Engineer: The target is a deacetylase PdaC domain-containing protein: MLKIEKSYIDEEYENLNCIIEYPVITNLNNNSFIEYINKKIYDDILIFKEVSEEEYMYSSYNTIILVDFKVHLNKNNIISISIIFSELYNSNKIINYINTYNFDLKRKRELLIEDIFNKAELINKNIDQKFYITKDYASIVFSSYENKDTCDIDEIKINFKDNESDISNYIKSYIME

The starting design is a 75-residue minibinder: MYRWRREGLDLVFDFVIGKIDADEFRRQLAELIEAHGEDARKVLRRYIKVFIKQMEKEGEPSYREPIRVGKEFLQ

Backbone model:
């Protein structure tokens, strides 16, 4: 089980408030795969921050940028993390983006939707499909666009035990038991 | 799924759009501060300041109450 620490970027500008909390996996042994994961996460944070600054820092709106994360799985050298990037502006508009990070640390590879489900019955096979994994289910997640009532993301939870015929041997062998 | 910072932002937003009334807003603010301490108070104050600034700029009559209650919290 990995140790995951929180890191913060907190910046206040005239029209833009950035409150960013993101994960950093403790890497005391200089593991290059963990370094790669940490860099991938950090680069995504910086890109979002830079785009947000370009969009909102000098805009006519007072904007709040909120970024936080959740660790959904940290077991058997498997990690699943989501990061939600929210932009709130003009008092009544929220946009939510989500990135997910699913890795097998022992096999040093990123998990894809094909690693979760036996038959990806998705037309055109979406290799960029965002999802996270828990002990009990996988959640297919979607960034939201347009005006929303909350900071929520859209998701479809697929319980492993209720869908055993669709669940891969990988999930059965390394996640469920 | 939510961290308390996200809960706080939703709370202020819900009050501004009229989803909850002032009494419910005050109760939930107090609950977040009790649960998460001075850090929560600081973040909530920051959200409320930003919302007040934007609501004053927009000038909608429906914002008069959220502005008043928000300023009460900031005192």
């Amino acid at each position: 089980m990995l140790k995951i620490e929180k890191s913060y970027i907190d910046e206040e500008y005239e029209n833009l408030n950035c409150i960013i909390e993101y994960p950093v996996i403790t890497n005391l042994n200089n593991n290059s795969f963990i370094e790669y994961i940490n860099k991938k996460i950090y680069d995504d944070i910086l890109i979002f921050k830079e785009v947000s600054e370009e969009e909102y820092m000098y805009s006519s709106y007072n904007t709040i940028i909120l970024v936080d994360f959740k660790v959904h799985l940290n077991k058997n050298n498997i990690i699943s993390i989501s990061i939600i990037f929210s932009e709130l502006y003009n008092s009544n508009k929220i946009i939510n983006y989500i990135n997910t990070y699913n890795f097998d640390l022992k096999r040093k590879r990123e998990l894809l939707i094909e690693d979760i489900f036996n038959k990806a019955e998705l037309i055109n096979k979406n290799i960029d499909q965002k999802f996270y994994i828990t002990k009990d289910y996988a959640s297919i997640v979607f960034s939201s666009y347009e005006n929303k009532d909350t900071c929520d993301i859209d998701e479809i939870k697929i319980n492993f035990k209720d869908n055993e015929s669709d669940i891969s041997n990988y999930i059965k062998s390394y996640i469920m038991e | 799924m939510y961290r308390w910072r996200r809960e706080g932002l939703d709370l202020v937003f819900d009050f501004v759009i009229g989803k909850i009334d002032a009494d419910e807003f005050r109760r939930q603010l107090a609950e977040l501060i009790e649960a998460h301490g001075e850090d929560a108070r600081k973040v909530l104050r920051r959200y409320i300041k930003v919302f007040i600034k934007q609501m004053e700029k927009e000038g909608e009559p429906s914002y008069r109450e959220p502005i008043r209650v928000g300023k009460e919290f900031l005192q």

How does it sit?

Analyst: All structures and binding outcomes here are computational estimates, and none has been measured. Binder helices 1 and 3 lie across the target's strands and adjoining loops. Binder Leu9, Phe13, Tyr47, Val50 and Phe51 cover a hydrophobic patch that includes target Ile19, Ile64, Leu66, Leu88 and Ile94, with polar contacts around it.

Engineer: What does Lys19Gln do in the binder?

Analyst: This loop lysine has no stable contact with the target. The modelled interaction is essentially unchanged, so the starting design remains the baseline. Glutamine finds no lasting partner either, which probably explains the indifference.

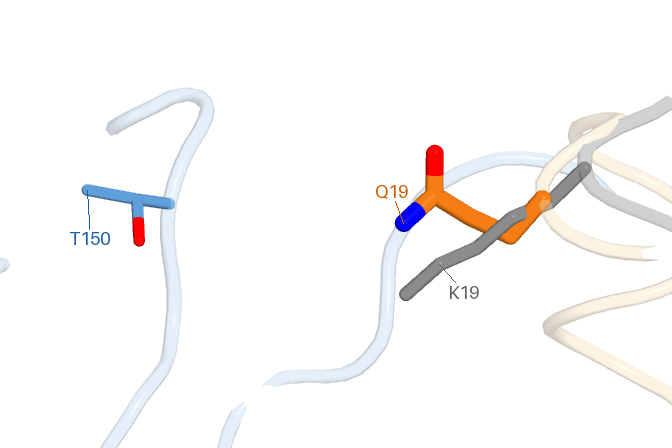
Lys19Gln near target Thr150, with the old side chain gray, the new one orange and the target blue. Here and below, any dashes link polar atoms that lie close in one sampled model; a bond that most other predictions lack is treated as absent in the text.

Engineer: And Arg6Tyr, in helix 1?

Analyst: Arg6 forms a salt bridge with target Asp68, hydrogen-bonds to Ser86 and the backbones of Ile84 and Cys151, and rests against Leu66, Ile84 and Cys151. The calculation disfavors the mutation. No reliable pose emerges, but tyrosine presumably cannot reproduce arginine's charge and multiple hydrogen bonds.

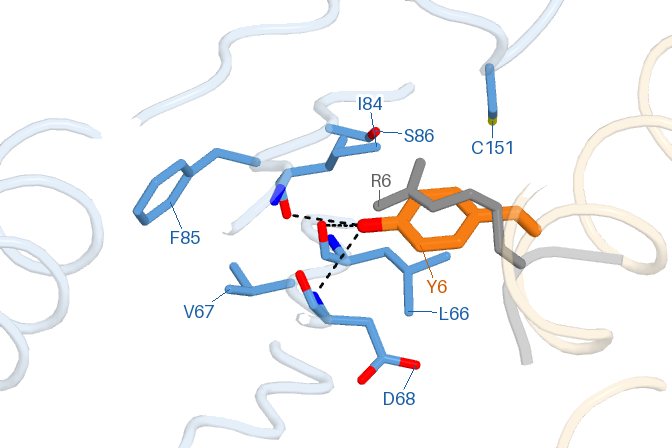
Arg6Tyr with target Asp68, Ile84 and Ser86.

Engineer: What about Arg6Ile?

Analyst: It replaces the same partner of target Asp68, and the modelled interaction gets much weaker. The placement is uncertain, though a short hydrocarbon seems unable to satisfy this polar site.

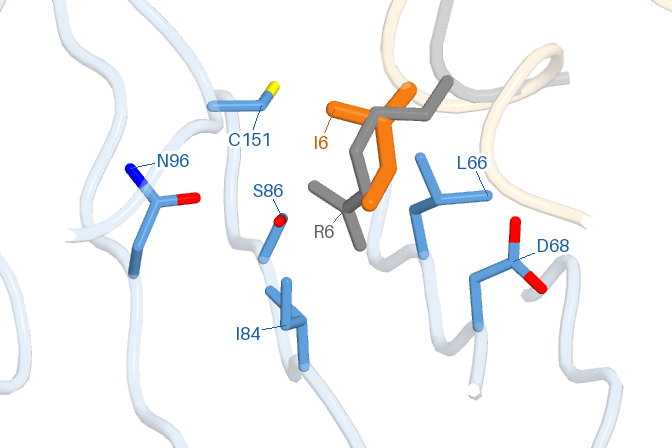
Arg6Ile with target Leu66, Asp68 and Ile84.

Engineer: How does Met1Ser fare?

Analyst: Met1, at the binder's N-terminus, only grazes target Lys70. This design is favored by the calculation and becomes the baseline. Serine makes no persistent target contact, so the contacts leave the gain unexplained.

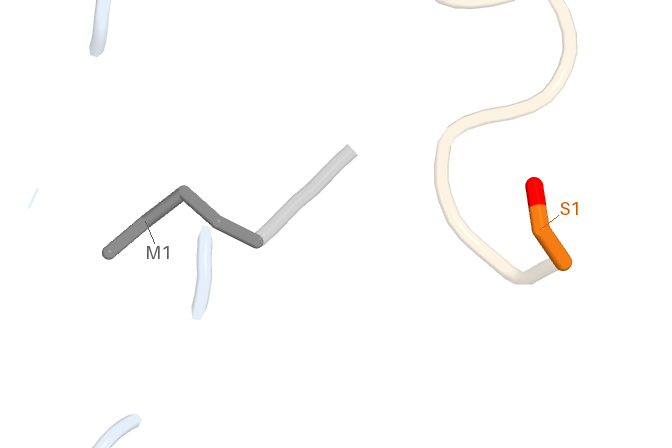
Met1Ser, with the old binder overlaid on the new pose and no target residue near enough to draw.

Engineer: With Ser1 in place, what does Arg6Phe do?

Analyst: Arg6 still ties together target Asp68, Ser86 and nearby backbone. The calculation strongly disfavors the swap and gives no trustworthy pose. A ring offers packing surface, but that probably cannot pay for the missing charge and hydrogen bonds.

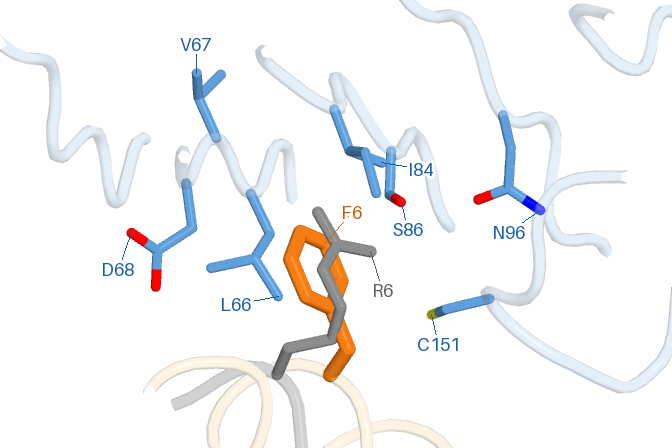
Arg6Phe with target Leu66, Asp68 and Ser86.

Engineer: And Arg46Leu, in helix 3?

Analyst: Arg46 pairs with target Asp10, hydrogen-bonds to Asn17 and the Glu11 backbone, and lies against Asn17 and Ile19. The modelled interaction becomes far weaker. The design cannot be placed with confidence; leucine might suit target Ile19, but has nothing to offer the polar groups.

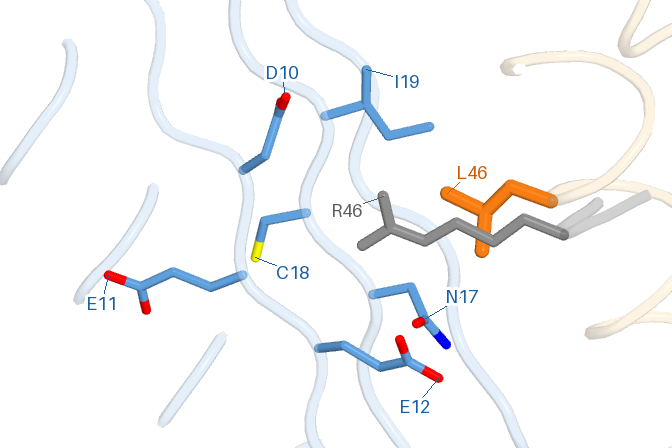
Arg46Leu with target Asp10, Asn17 and Ile19.

Engineer: What happens with Leu9Tyr?

Analyst: Leu9, in helix 1, nestles among target Ile64, Leu66, Leu88 and Cys151. Tyrosine is disfavored by the calculation. It touches target Ile64, Leu88 and Ile94, but the binder shifts and its Arg6 loses hydrogen bonds to the target backbone. The ring may be too bulky for the original fit.

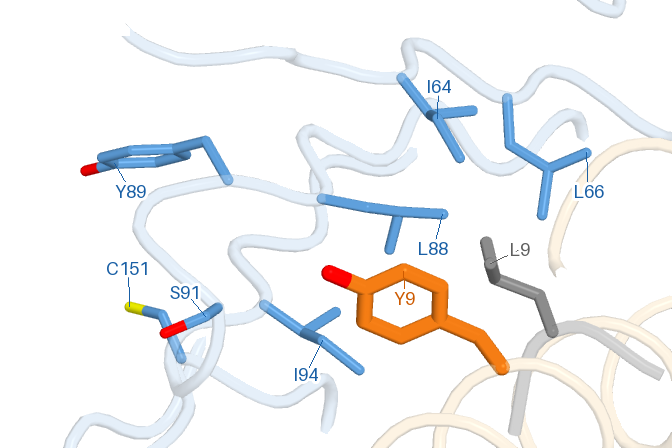
Leu9Tyr with target Ile64, Leu66, Leu88 and Ile94.

Engineer: How does Arg6Ile behave on the Ser1 baseline?

Analyst: It again removes the arginine bonded to target Asp68 and Ser86. The modelled interaction is much weaker here too, with no dependable pose, probably for the same lack of polar bonding.

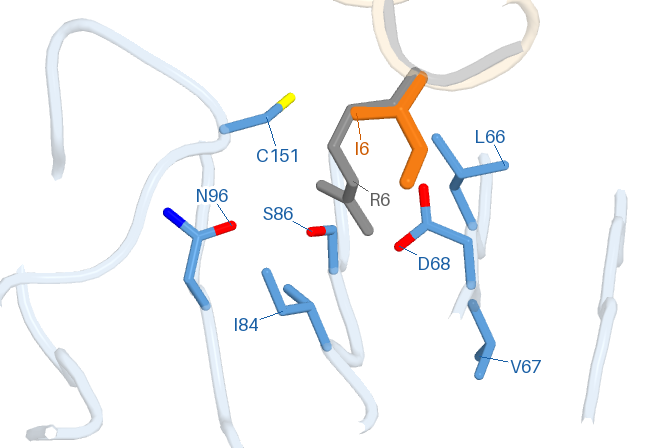
Arg6Ile overlaid on the earlier design's pose, with target Asp68, Ile84 and Ser86.

Engineer: And next door, Arg5Val?

Analyst: Arg5 forms a salt bridge with target Glu21 in the starting design, but in the baseline only brushes Tyr8, Ile19, Glu21 and Leu66. The calculation heavily disfavors valine and leaves the pose unresolved. Such light contacts hardly explain so large a drop, though losing positive charge near target Glu21 may contribute.

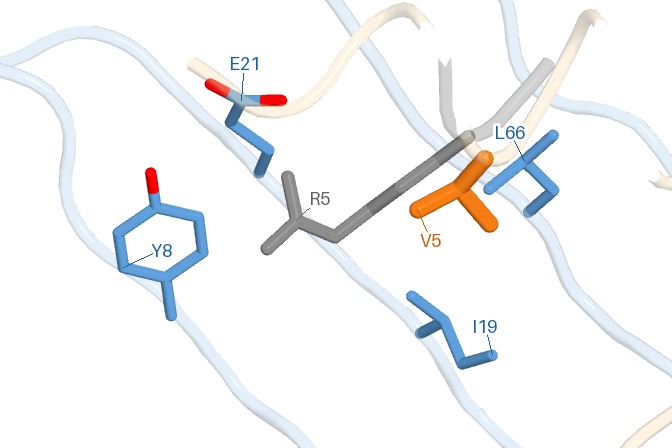
Arg5Val overlaid on the earlier design's pose, with target Tyr8, Ile19 and Glu21.

Engineer: What about Lys53Gly?

Analyst: Lys53, in helix 3, leans on target Asn62 and hydrogen-bonds to it and the Glu14 backbone. The modelled interaction gets weaker. Glycine scarcely reaches target Asn62, so the lost bonds are a likely cause, perhaps along with a less stable helix.

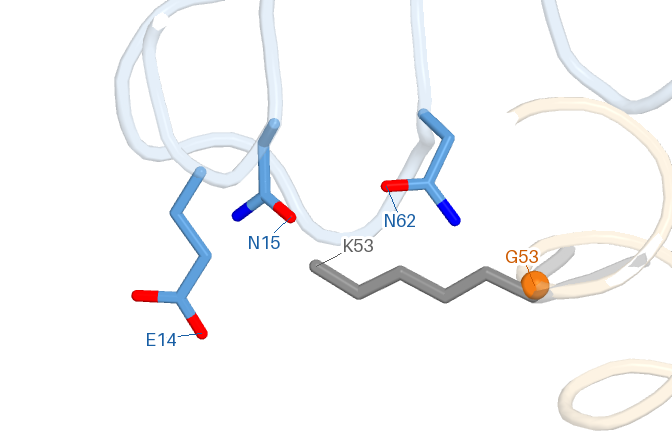
Lys53Gly with target Glu14, Asn15 and Asn62.

Engineer: How does Arg46Glu do?

Analyst: Arg46 engages target Asp10, Glu11, Asn17 and Ile19 as before. This design is sharply disfavored by the calculation, and its pose is uncertain. Repulsion from the target's acids is plausible, but since neutral leucine also fares badly, losing arginine's bonds may be enough.

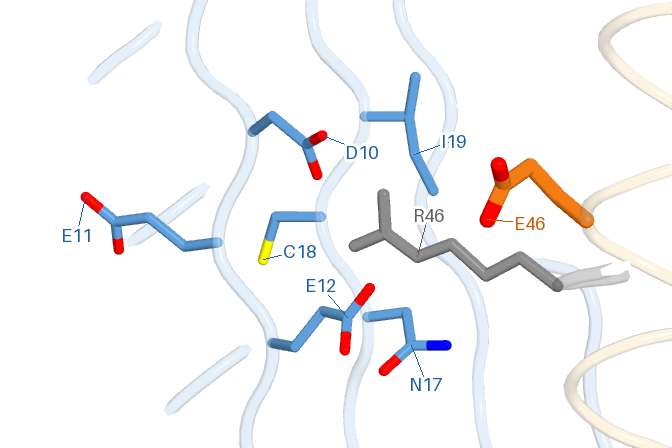
Arg46Glu with target Asp10, Glu11 and Glu12.

Engineer: And Gln54Tyr?

Analyst: Gln54, in helix 3, hydrogen-bonds to target Asn90 and to both the side chain and backbone of Asn62, while touching Ser91. Tyrosine weakens the modelled interaction. It lies against target Tyr61 and Ser91, and binder Lys57 and Glu58 also meet that Tyr61. The added packing apparently cannot replace the amide's hydrogen bonds.

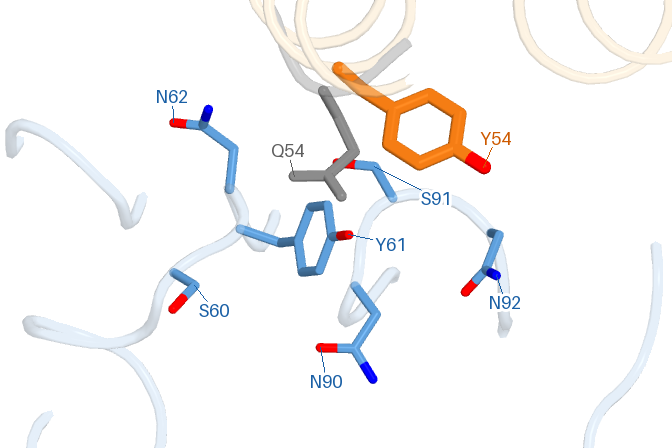
Gln54Tyr with target Tyr61, Asn62, Asn90 and Ser91.

Engineer: What does Val43Leu do?

Analyst: Val43, also in helix 3, has no consistent target contact. The modelled interaction gets stronger, and Leu43 joins Ser1 in the baseline. Leucine just reaches target Ile19, while binder Arg46 gains a salt bridge with target Glu12. The longer side chain may help seat this part of the helix.

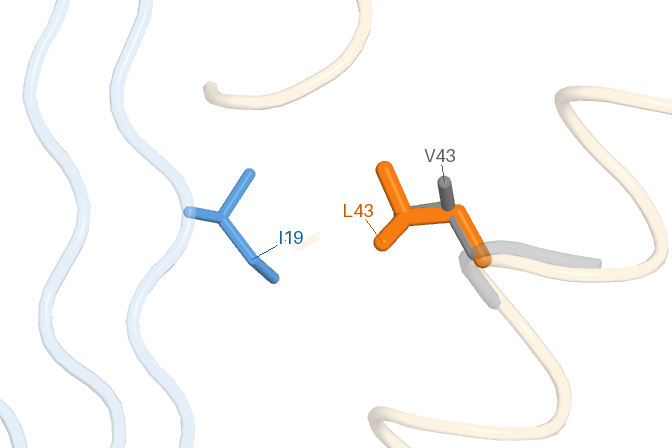
Val43Leu with target Ile19.

Engineer: What about Ile17Glu?

Analyst: Ile17, in helix 1, rests on target Asn92 and Asp149. The calculation strongly disfavors glutamate. It only skims target Ser91 and Asn92, and binder Tyr47 and Phe51 lose contact with target Ile19 and Ile64, respectively. Lost packing and repulsion from target Asp149 could both matter.

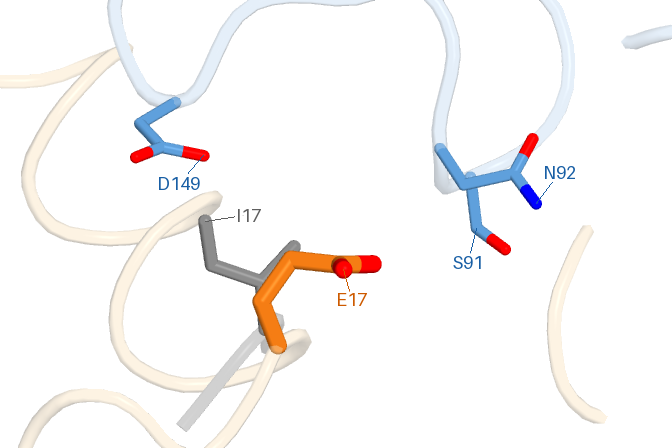
Ile17Glu with target Ser91, Asn92 and Asp149.

Engineer: And Arg3Lys?

Analyst: Arg3, in the N-terminal loop, now both touches target Asp68 and forms a salt bridge with it. With lysine, the modelled interaction is far weaker. It holds no steady target contact, suggesting that positive charge alone is insufficient here.

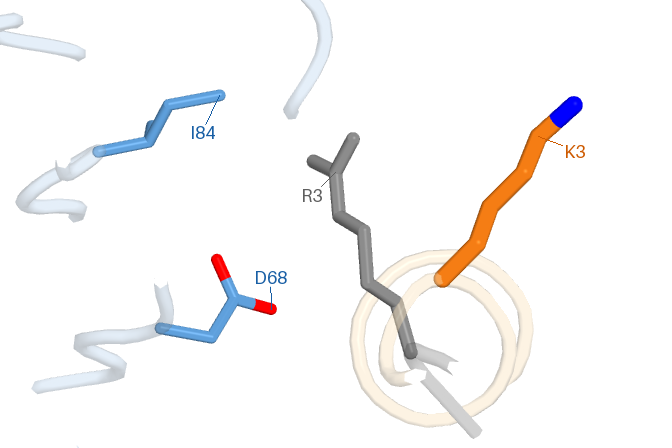
Arg3Lys with target Asp68 and Ile84.

Engineer: How about Arg3Ser?

Analyst: This also replaces the arginine paired with target Asp68. The calculation strongly favors it, so Ser3 enters the baseline. Serine hydrogen-bonds to that aspartate through both its hydroxyl and its backbone. Binder Tyr2 also settles against target Asp68 and Phe69 and hydrogen-bonds to Ser82. A small donor probably lets the loop lie closer to the strands.

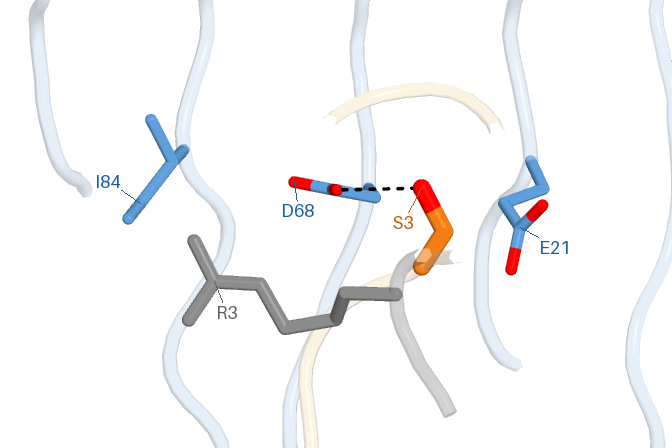
Arg3Ser with target Glu21, Asp68 and Ile84.

Engineer: What happens with Phe51Met?

Analyst: Phe51, in helix 3, sits against target Leu88. The calculation shows no clear preference, so the baseline keeps phenylalanine. Methionine contacts target Leu88 and Ser91, apparently supplying comparable hydrophobic cover.

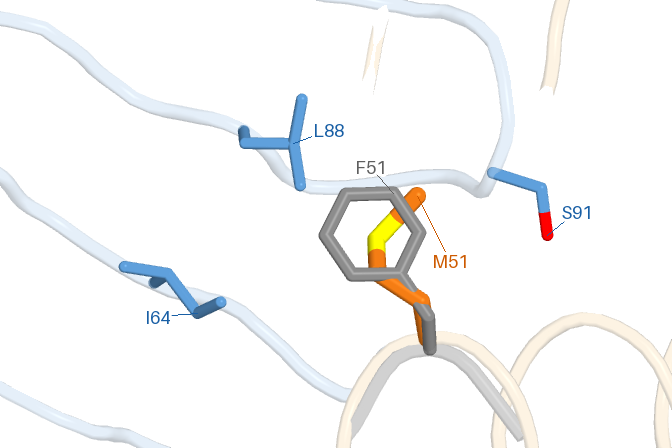
Phe51Met with target Ile64, Leu88 and Ser91.

Engineer: And Ser3Asp?

Analyst: Ser3 holds target Asp68 through its side chain and backbone. The modelled interaction gets much weaker. Aspartate gains a salt bridge with target Lys6 and still touches Asp68, but loses those hydrogen bonds and sits near target Glu21. An acid seems poorly suited to these acidic neighbors.

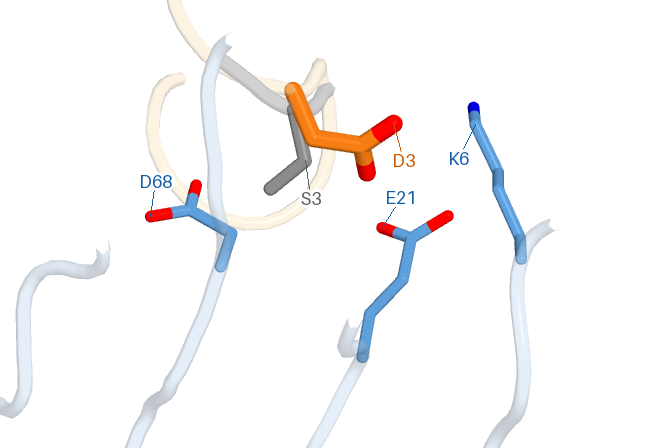
Ser3Asp with target Lys6, Glu21 and Asp68.

Engineer: Which design comes out best overall?

Analyst: The one carrying Met1Ser, Arg3Ser and Val43Leu, which the calculation strongly favors over the start and whose interface is confidently predicted: SYSWRREGLDLVFDFVIGKIDADEFRRQLAELIEAHGEDARKLLRRYIKVFIKQMEKEGEPSYREPIRVGKEFLQ

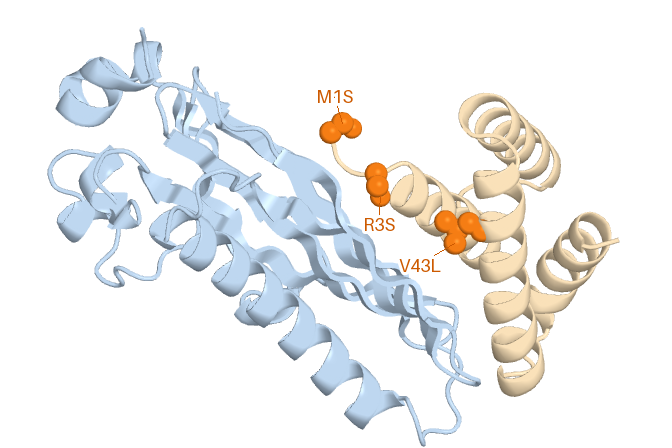
The whole final complex, with the target pale blue, the binder pale orange and the side chains changed by Met1Ser, Arg3Ser and Val43Leu as orange spheres.

Engineer: So what does this target want from a binder?

Analyst: The predictions favor a hydrophobic center bordered by well-placed polar groups. Binder Arg6 serves target Asp68 and Ser86, while binder Arg46 serves target Asp10, Glu12 and Asn17. Binder Arg5 is worth keeping near target Glu21, as are binder Lys53 and Gln54 for their hydrogen bonds to target Asn62. At binder position 3, a small hydroxyl is preferred over arginine, lysine or aspartate.

For packing, the predictions favor binder Leu9 on the central patch, Ile17 at its edge and Leu43 near target Ile19. Binder position 51 accepts phenylalanine or methionine, position 19 accepts lysine or glutamine, and serine beats methionine at position 1 for no evident reason.

They argue against hydrophobic replacements for binder arginines 5, 6 and 46, acids at 3, 17 or 46, tyrosine at 9 or 54, and glycine at 53.